The target is the flagellar assembly factor FliW, from Bacillota.

Target sequence: MTKPSKLTLTMTPPLMGFEDTTTYTLQPLPDNACFFTLEAQDGPSFILTKPHFFFPDYRVQVKQSDLANIKAEGTEPDVYLIVTVPEKVSDMSANLMAPLLVNAQKGLACQHVMHDSPYSTRHYLFPPEKRRHCG

Starting minibinder sequence: MTKVERLKAAYDRAYAQVLASGKLSEAEKREYARQLLAILSTVILGLKSGAPAREAMELVAEYEREFREKGVDLSEFIRVLRQ

Here is the predicted structure of the unmutated complex.
């Protein structure tokens, strides 16, 4: 694809803390291959990435109930991670415990929480030795 | 050219070096290409978000030796960020 596609998503169920907001637009950031925005018109905005850009060993075990919520039974949904962008760029982090699952064909998405995994809500995009700034 | 356009040009040249490196296996070429794209994308996002250019330059600098050992020169990247 030569131009990024803008995708309208219904979040089902709504994100925790944003229960009044179900419609989001997902699109790549301009001039950026690794990051995306997920934006609601009168609601929250998030920066997202995909696991393979920063976490090649990341594995998601998806429950059938999550697949049913987004009508993705028998398929593999796209996986996105919510990124926190701090002032110091080397300290960017992603929530690996609660990925977003996206069925692009149906325009449906949900957040899947992996309570029994080794993943945390704050996993740095870069290893500690690349985040060293004290000299 | 804008700073973003210059960064993309520097990225393209470094990426070509990854593909051409005699010091990388095919699996390593995929890994270093992934890292390089991740670095470019993070730098661009940081600059667009108002981060000082020196923070982006310092991130790239932490990768410079590792990439150089594999036949990939990131110095153009650093020069663009320093300007």
């Amino acid at each position: 694809m030569t131009k990024p596609s803008k995708l309208t998503l219904t979040m089902t169920p709504p994100l925790m803390g944003f229960e009044d907001t179900t419609t989001y637009t997902l699109q790549p950031l301009p001039d950026n291959a690794c990051f995306f925005t997920l934006e609601a018109q009168d609601g929250p905005s998030f920066i997202l990435t995909k696991p393979h850009f920063f976490f090649p060993d990341y594995r998601v075990q998806v429950k059938q109930s999550d697949l049913a919520n987004i009508k993705a039974e028998g398929t593999e949904p796209d996986v996105y991670l919510i990124v926190t962008v701090p002032e110091k760029v080397s300290d960017m982090s992603a929530n690996l415990m609660a990925p977003l699952l996206v069925n692009a064909q149906k325009g449906l998405a949900c957040q899947h929480v992996m309570h029994d995994s080794p993943y945390s809500t704050r996993h740095y995009l870069f290893p500690p030795e690349k985040r060293r700034h004290c000299g | 050219m804008t700073k973003v356009e210059r960064l993309k040009a520097a990225y393209d040249r470094a990426y070509a070096q990854v593909l051409a490196s005699g010091k990388l296996s095919e699996a390593e070429k995929r890994e270093y290409a992934r890292q390089l794209l991740a670095i470019l994308s993070t730098v661009i996002l940081g600059l667009k978000s108002g981060a000082p250019a020196r923070e982006a330059m310092e991130l790239v600098a932490e990768y410079e030796r590792e990439f150089r050992e594999k036949g990939v020169d990131l110095s153009e990247f650093i020069r663009v960020l320093r300007q």

All structures and mutation effects described here were predicted computationally, not measured in experiments.

## Mutant 1: positions 38, 41 and 49

The first mutant changed the binder's alanine 38 to leucine, serine 41 to tryptophan and serine 49 to tryptophan. Ala38 had touched target Phe54, Ser41 had hydrogen-bonded to target Asn32 while resting against Cys34 and Phe35, and Ser49 had no steady partner.

This mutant ranked far worse than the start, which remained the running best. Leu38 and Trp49 found new hydrophobic contacts, but Trp41 kept only the backbone hydrogen bond, and binder Leu37 lost target Ala33 and Cys34. Tryptophan may have crowded that loop, although no mutation was tested alone.

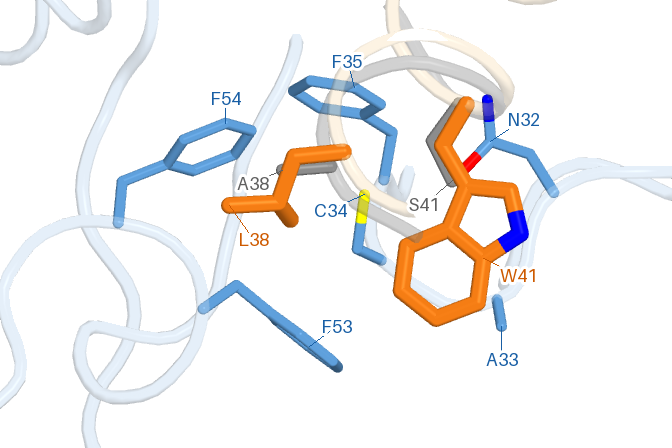
Serine 41 to tryptophan and alanine 38 to leucine near target Asn32, Cys34 and Phe54, with old side chains gray, new ones orange and target residues blue. Here and below, any dashes link polar atoms that lie close in one sampled model; only those that persist from model to model count as bonds in the text.

## Mutant 2: positions 49 and 58

Next came serine 49 to leucine and glutamate 58 to aspartate. Ser49 had lacked a lasting contact, whereas Glu58 had hydrogen-bonded to target His133.

Predicted binding improved, making this the running best. Leu49 reached target Val85, Asp58 kept the histidine bond, and binder Lys48 met target Leu29. The added nonpolar contact plausibly helped, though the shorter acid may also have contributed.

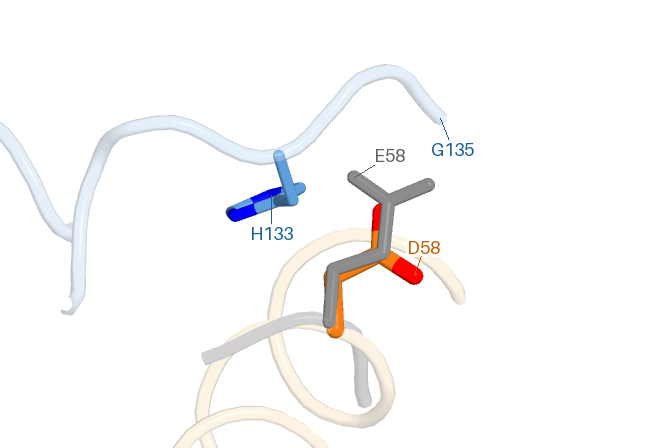
Glutamate 58 to aspartate beside target His133 and Gly135.

## Mutant 3: position 38

Alanine 38 to valine enlarged a side chain that lay against target Phe54.

Predicted binding was essentially unchanged, and alanine stayed. Val38 touched both target Phe53 and Phe54, but binder Arg34 lost its packing against target Phe53 and Pro56, so gains and losses may have cancelled.

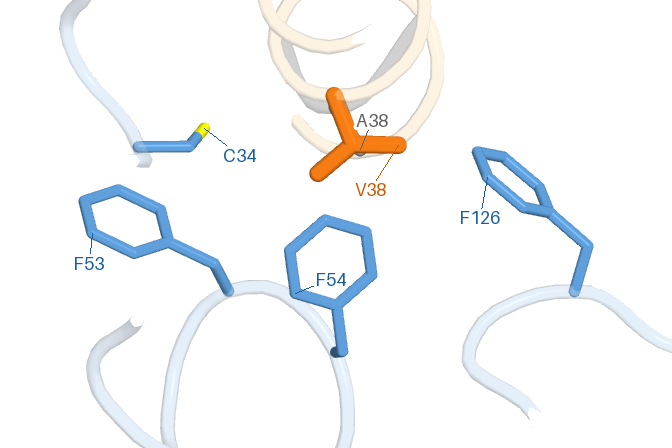
Alanine 38 to valine among target Cys34, Phe53, Phe54 and Phe126.

## Mutant 4: positions 45 and 48

This mutant paired leucine 45 to tryptophan with lysine 48 to leucine. Leu45 had nestled against target Phe35 and Met92, and Lys48 against target Leu29.

The pair was computed to be strongly unfavorable and was dropped. The binder could not be placed reliably on the target, leaving its contacts unknown. One possibility is that tryptophan's double ring was too large for the space leucine filled.

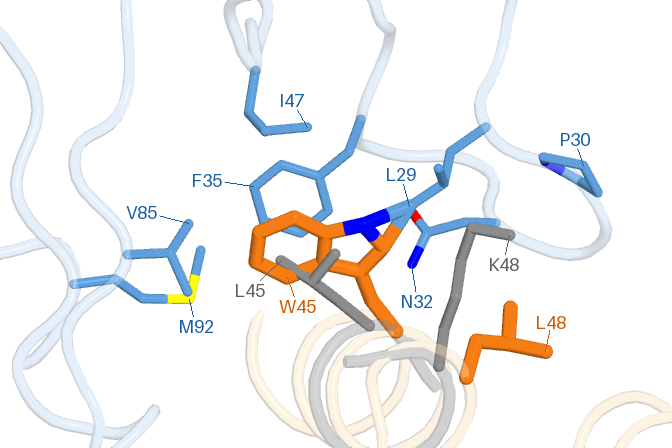
Leucine 45 to tryptophan and lysine 48 to leucine, with target Leu29, Phe35 and Met92.

## Mutant 5: position 62

In the binder's third helix, the mutation was glutamate 62 to histidine. Glu62 had leaned on target Lys130 and shared a backbone hydrogen bond with it.

The mutant was predicted to bind far worse than the running best. His62 touched target Arg131 instead, and binder Thr42 lost target Val89. The ring probably fitted poorly beside Lys130, shifting this part of the interface.

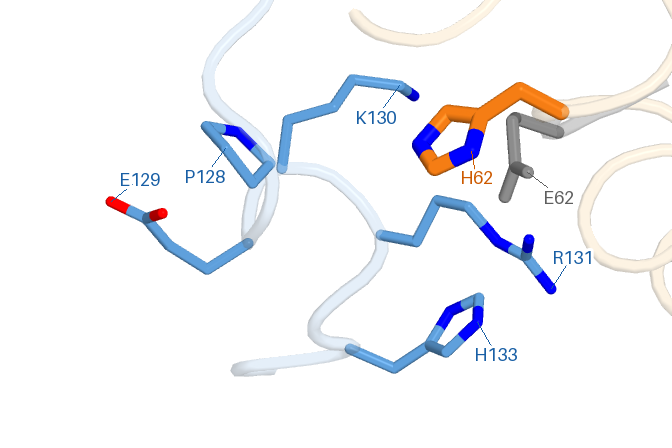
Glutamate 62 to histidine near target Lys130 and Arg131.

## Mutant 6: positions 62 and 63

Glutamate 62 to leucine came with tyrosine 63 to leucine. Both original residues had contacted target Lys130, and the tyrosine had also touched target Phe126.

Predicted binding was sharply reduced, so neither mutation was kept. Like histidine, Leu62 traded Lys130 for target Arg131, while Leu63 had no stable partner. Binder Thr42 also lost target Val89 and Met92. A looser hold on Lys130 was again a likely cause.

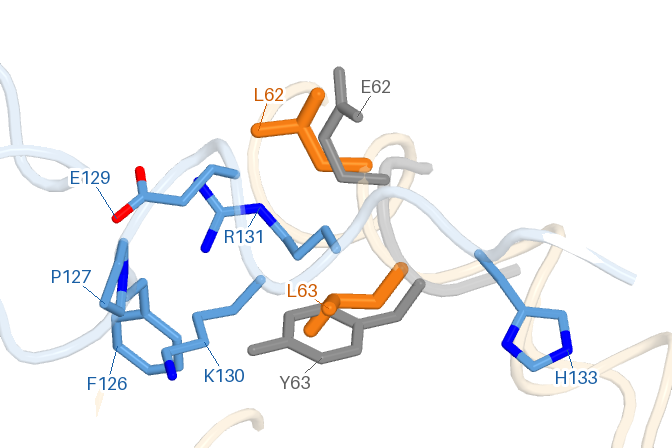
Glutamate 62 to leucine and tyrosine 63 to leucine near target Phe126, Lys130 and Arg131.

## Mutant 7: position 62

Glutamate 62 to serine put a small polar residue where the acid had met target Lys130.

This mutant ranked better and became the running best. Ser62 preserved both the packing and the backbone hydrogen bond. The unchanged contacts did not explain the gain, though serine may have held the same arrangement with less flexible side chain to immobilize.

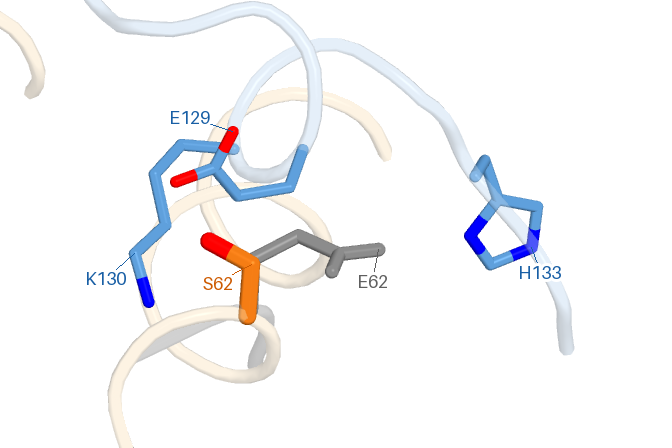
Glutamate 62 to serine with target Glu129, Lys130 and His133.

## Mutant 8: positions 49 and 63

Here the mutations were leucine 49 to isoleucine and tyrosine 63 to methionine. Leu49 had rested on target Val85, and Tyr63 on target Phe126 and Lys130.

Together they were predicted to diminish binding greatly, and the running best stood. Ile49 only grazed target Val85 and Val89. Met63 kept tyrosine's partners, but binder Ser62 lost its backbone bond to Lys130. Either isoleucine's different branching or the missing aromatic ring could have been responsible.

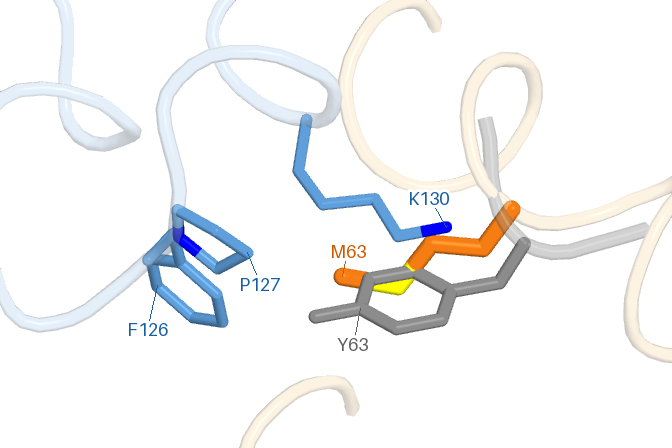
Tyrosine 63 to methionine beside target Phe126, Pro127 and Lys130.

## Mutant 9: positions 37, 42 and 46

The binder's second helix received leucine 37 to methionine, threonine 42 to leucine and glycine 46 to alanine. On the target, Leu37 had touched Ala33, Cys34 and Phe53; Thr42 had touched Val89, Met92 and Phe126; and Gly46 had brushed Val89.

The combination ranked far worse and was discarded. Met37 lost Phe53, and Leu42 exchanged Val89 for target Ser90. Although contacts appeared elsewhere, the reshaped helix face seemingly fitted less well.

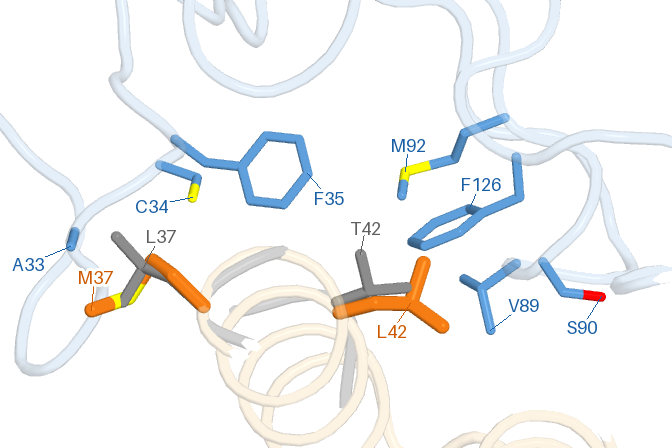
Threonine 42 to leucine and leucine 37 to methionine near target Ala33, Cys34, Met92 and Phe126.

## Mutant 10: positions 37, 38 and 45

This mutant combined leucine 37 to phenylalanine, alanine 38 to valine and leucine 45 to tryptophan. The original residues had covered a largely hydrophobic target surface including Phe35, Phe53, Phe54 and Met92.

Predicted binding fell steeply, and none was carried forward. No trustworthy bound arrangement emerged. Valine had been tolerated alone, so suspicion fell on the aromatic residues, especially the tryptophan shared with mutant 4.

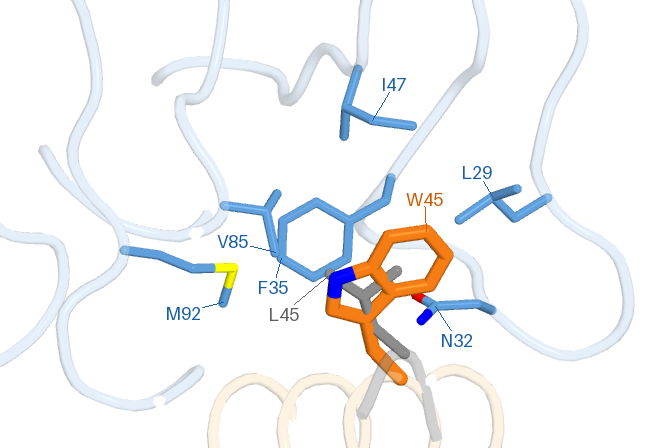
Leucine 45 to tryptophan with target Phe35, Ile47, Val85 and Met92.

## Mutant 11: position 34

Arginine 34 to lysine exchanged one positive side chain for another. Arg34 had hydrogen-bonded to the backbone of target Phe53 and lain against that residue and Pro56.

The lysine version was predicted to bind worse, so arginine remained. Lys34 merely skimmed target His52, and binder Leu37 and Leu45 lost target Phe53 and Met92, respectively. Charge alone apparently could not replace arginine's reach and flat, hydrogen-bonding tip.

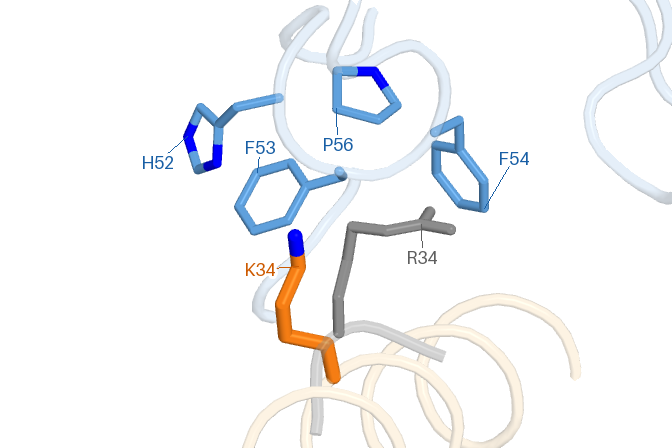
Arginine 34 to lysine near target His52, Phe53 and Pro56.

## Mutant 12: position 66

Glutamate 66 to glutamine placed an amide where the binder had formed a salt bridge with target Lys130.

The swap was computed to be highly unfavorable and was not kept. Gln66 still hydrogen-bonded to the lysine, but the salt bridge was gone. Since the two side chains are similar in size, the negative charge was probably what mattered.

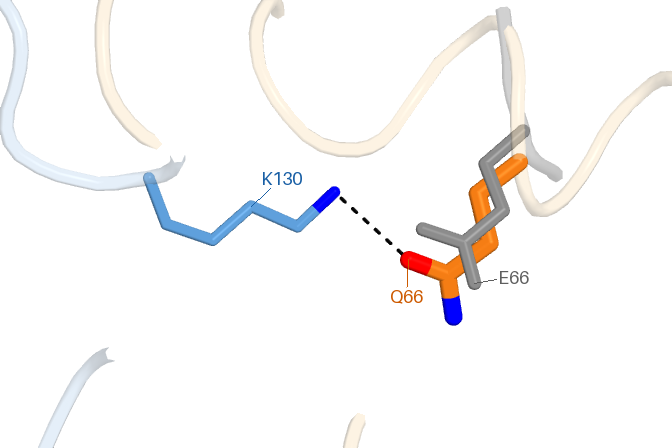
Glutamate 66 to glutamine beside target Lys130.

## Mutant 13: position 66

Glutamate 66 to aspartate shortened the same partner of target Lys130 by one carbon.

It ranked about level with the running best, which retained glutamate. Asp66 maintained the salt bridge, supporting the idea that charge counted for more than length here.

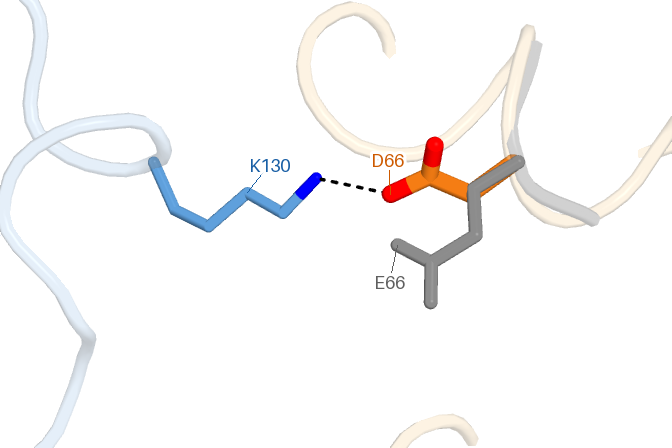
Glutamate 66 to aspartate beside target Lys130.

## Mutant 14: positions 38, 40 and 59

Alanine 38 to glycine, leucine 40 to histidine and leucine 59 to phenylalanine arrived together. Ala38 had contacted target Phe54, Leu59 had contacted target Phe126, and Leu40 had no consistent partner.

The trio was predicted to boost binding and became the running best. Phe59 lay against target Ser90 and Phe126, while Gly38 and His40 made only glancing contacts. Binder Ser41 gained a hydrogen bond to the backbone of target Ala33, and binder Ile44 reached target Asp31. In exchange, the binder's Lys8 lost its salt bridge to Asp31 and its Tyr63 left Phe126. Aromatic packing or closer seating of the second helix may have helped, but no single mutation could be credited.

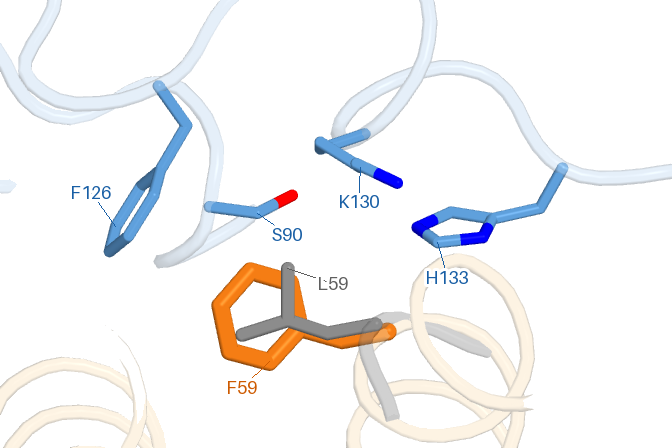
Leucine 59 to phenylalanine among target Ser90, Phe126 and Lys130.

## Mutant 15: position 63

Tyrosine 63 to aspartate replaced a ring that by now touched only target Lys130.

Predicted binding was about the same, and tyrosine stayed. Asp63 formed a salt bridge with the lysine, while binder Ser62 traded its packing and backbone bond there for a side-chain hydrogen bond. The new charge pair, unavailable to leucine or methionine, may have offset the loss of the ring.

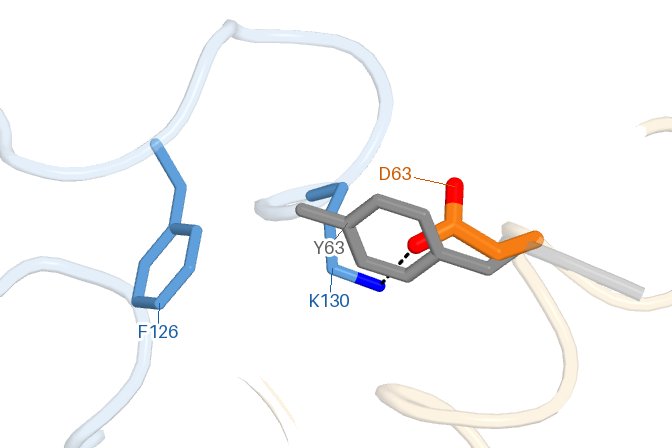
Tyrosine 63 to aspartate near target Phe126 and Lys130.

## Mutant 16: position 41

Serine 41 to arginine altered a residue that had hydrogen-bonded to target Asn32 and the backbone of Ala33 and Cys34.

The mutant ranked far worse and was set aside. Its position on the target was too uncertain to assign contacts. As with tryptophan earlier, a large side chain probably could not fit where serine's hydroxyl tucked into the loop.

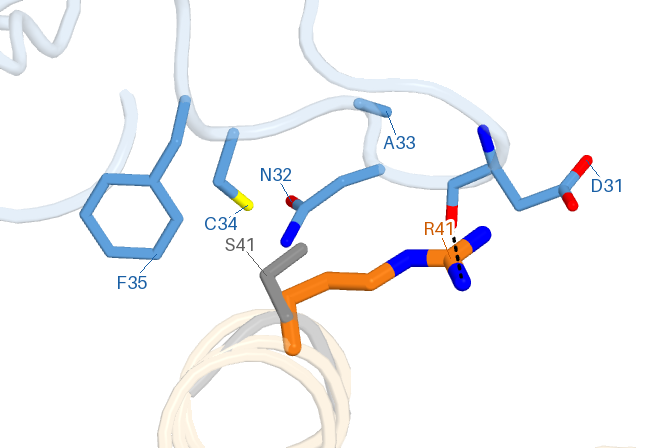
Serine 41 to arginine with the target loop from Asp31 to Phe35.

## The best design and its lessons

Mutant 14 was the best overall and ranked far better than the start. It carried alanine 38 to glycine, leucine 40 to histidine, serine 49 to leucine, glutamate 58 to aspartate, leucine 59 to phenylalanine and glutamate 62 to serine, and its interface was predicted with confidence.

Final sequence: MTKVERLKAAYDRAYAQVLASGKLSEAEKREYARQLLGIHSTVILGLKLGAPAREAMDFVASYEREFREKGVDLSEFIRVLRQ

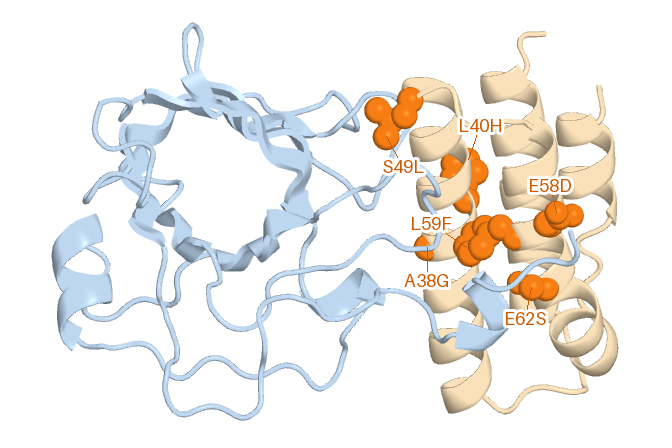
The final complex, with the target pale blue, the binder pale orange and side chains that differ from the start as orange spheres.

On the binder's second helix, the predictions favored a small hydrogen-bonding serine at 41 for the target's Asn32 loop, and arginine at 34 for the backbone of target Phe53. Leucines at 37, 45 and 49 suited the hydrophobic surface around target Phe53, Phe35, Met92 and Val85, alongside threonine at 42 and a small residue at 38.

On the third helix, they favored serine at 62 and a negative charge at 66, both engaging target Lys130, with tyrosine or aspartate at 63. The best design also set phenylalanine at 59 against target Phe126. The predictions argued against lysine at 34, histidine at 62, a neutral amide at 66 and bulky residues at 41. Tryptophan at 45 and leucine at 62 also looked worth avoiding, though they were tested only in combinations.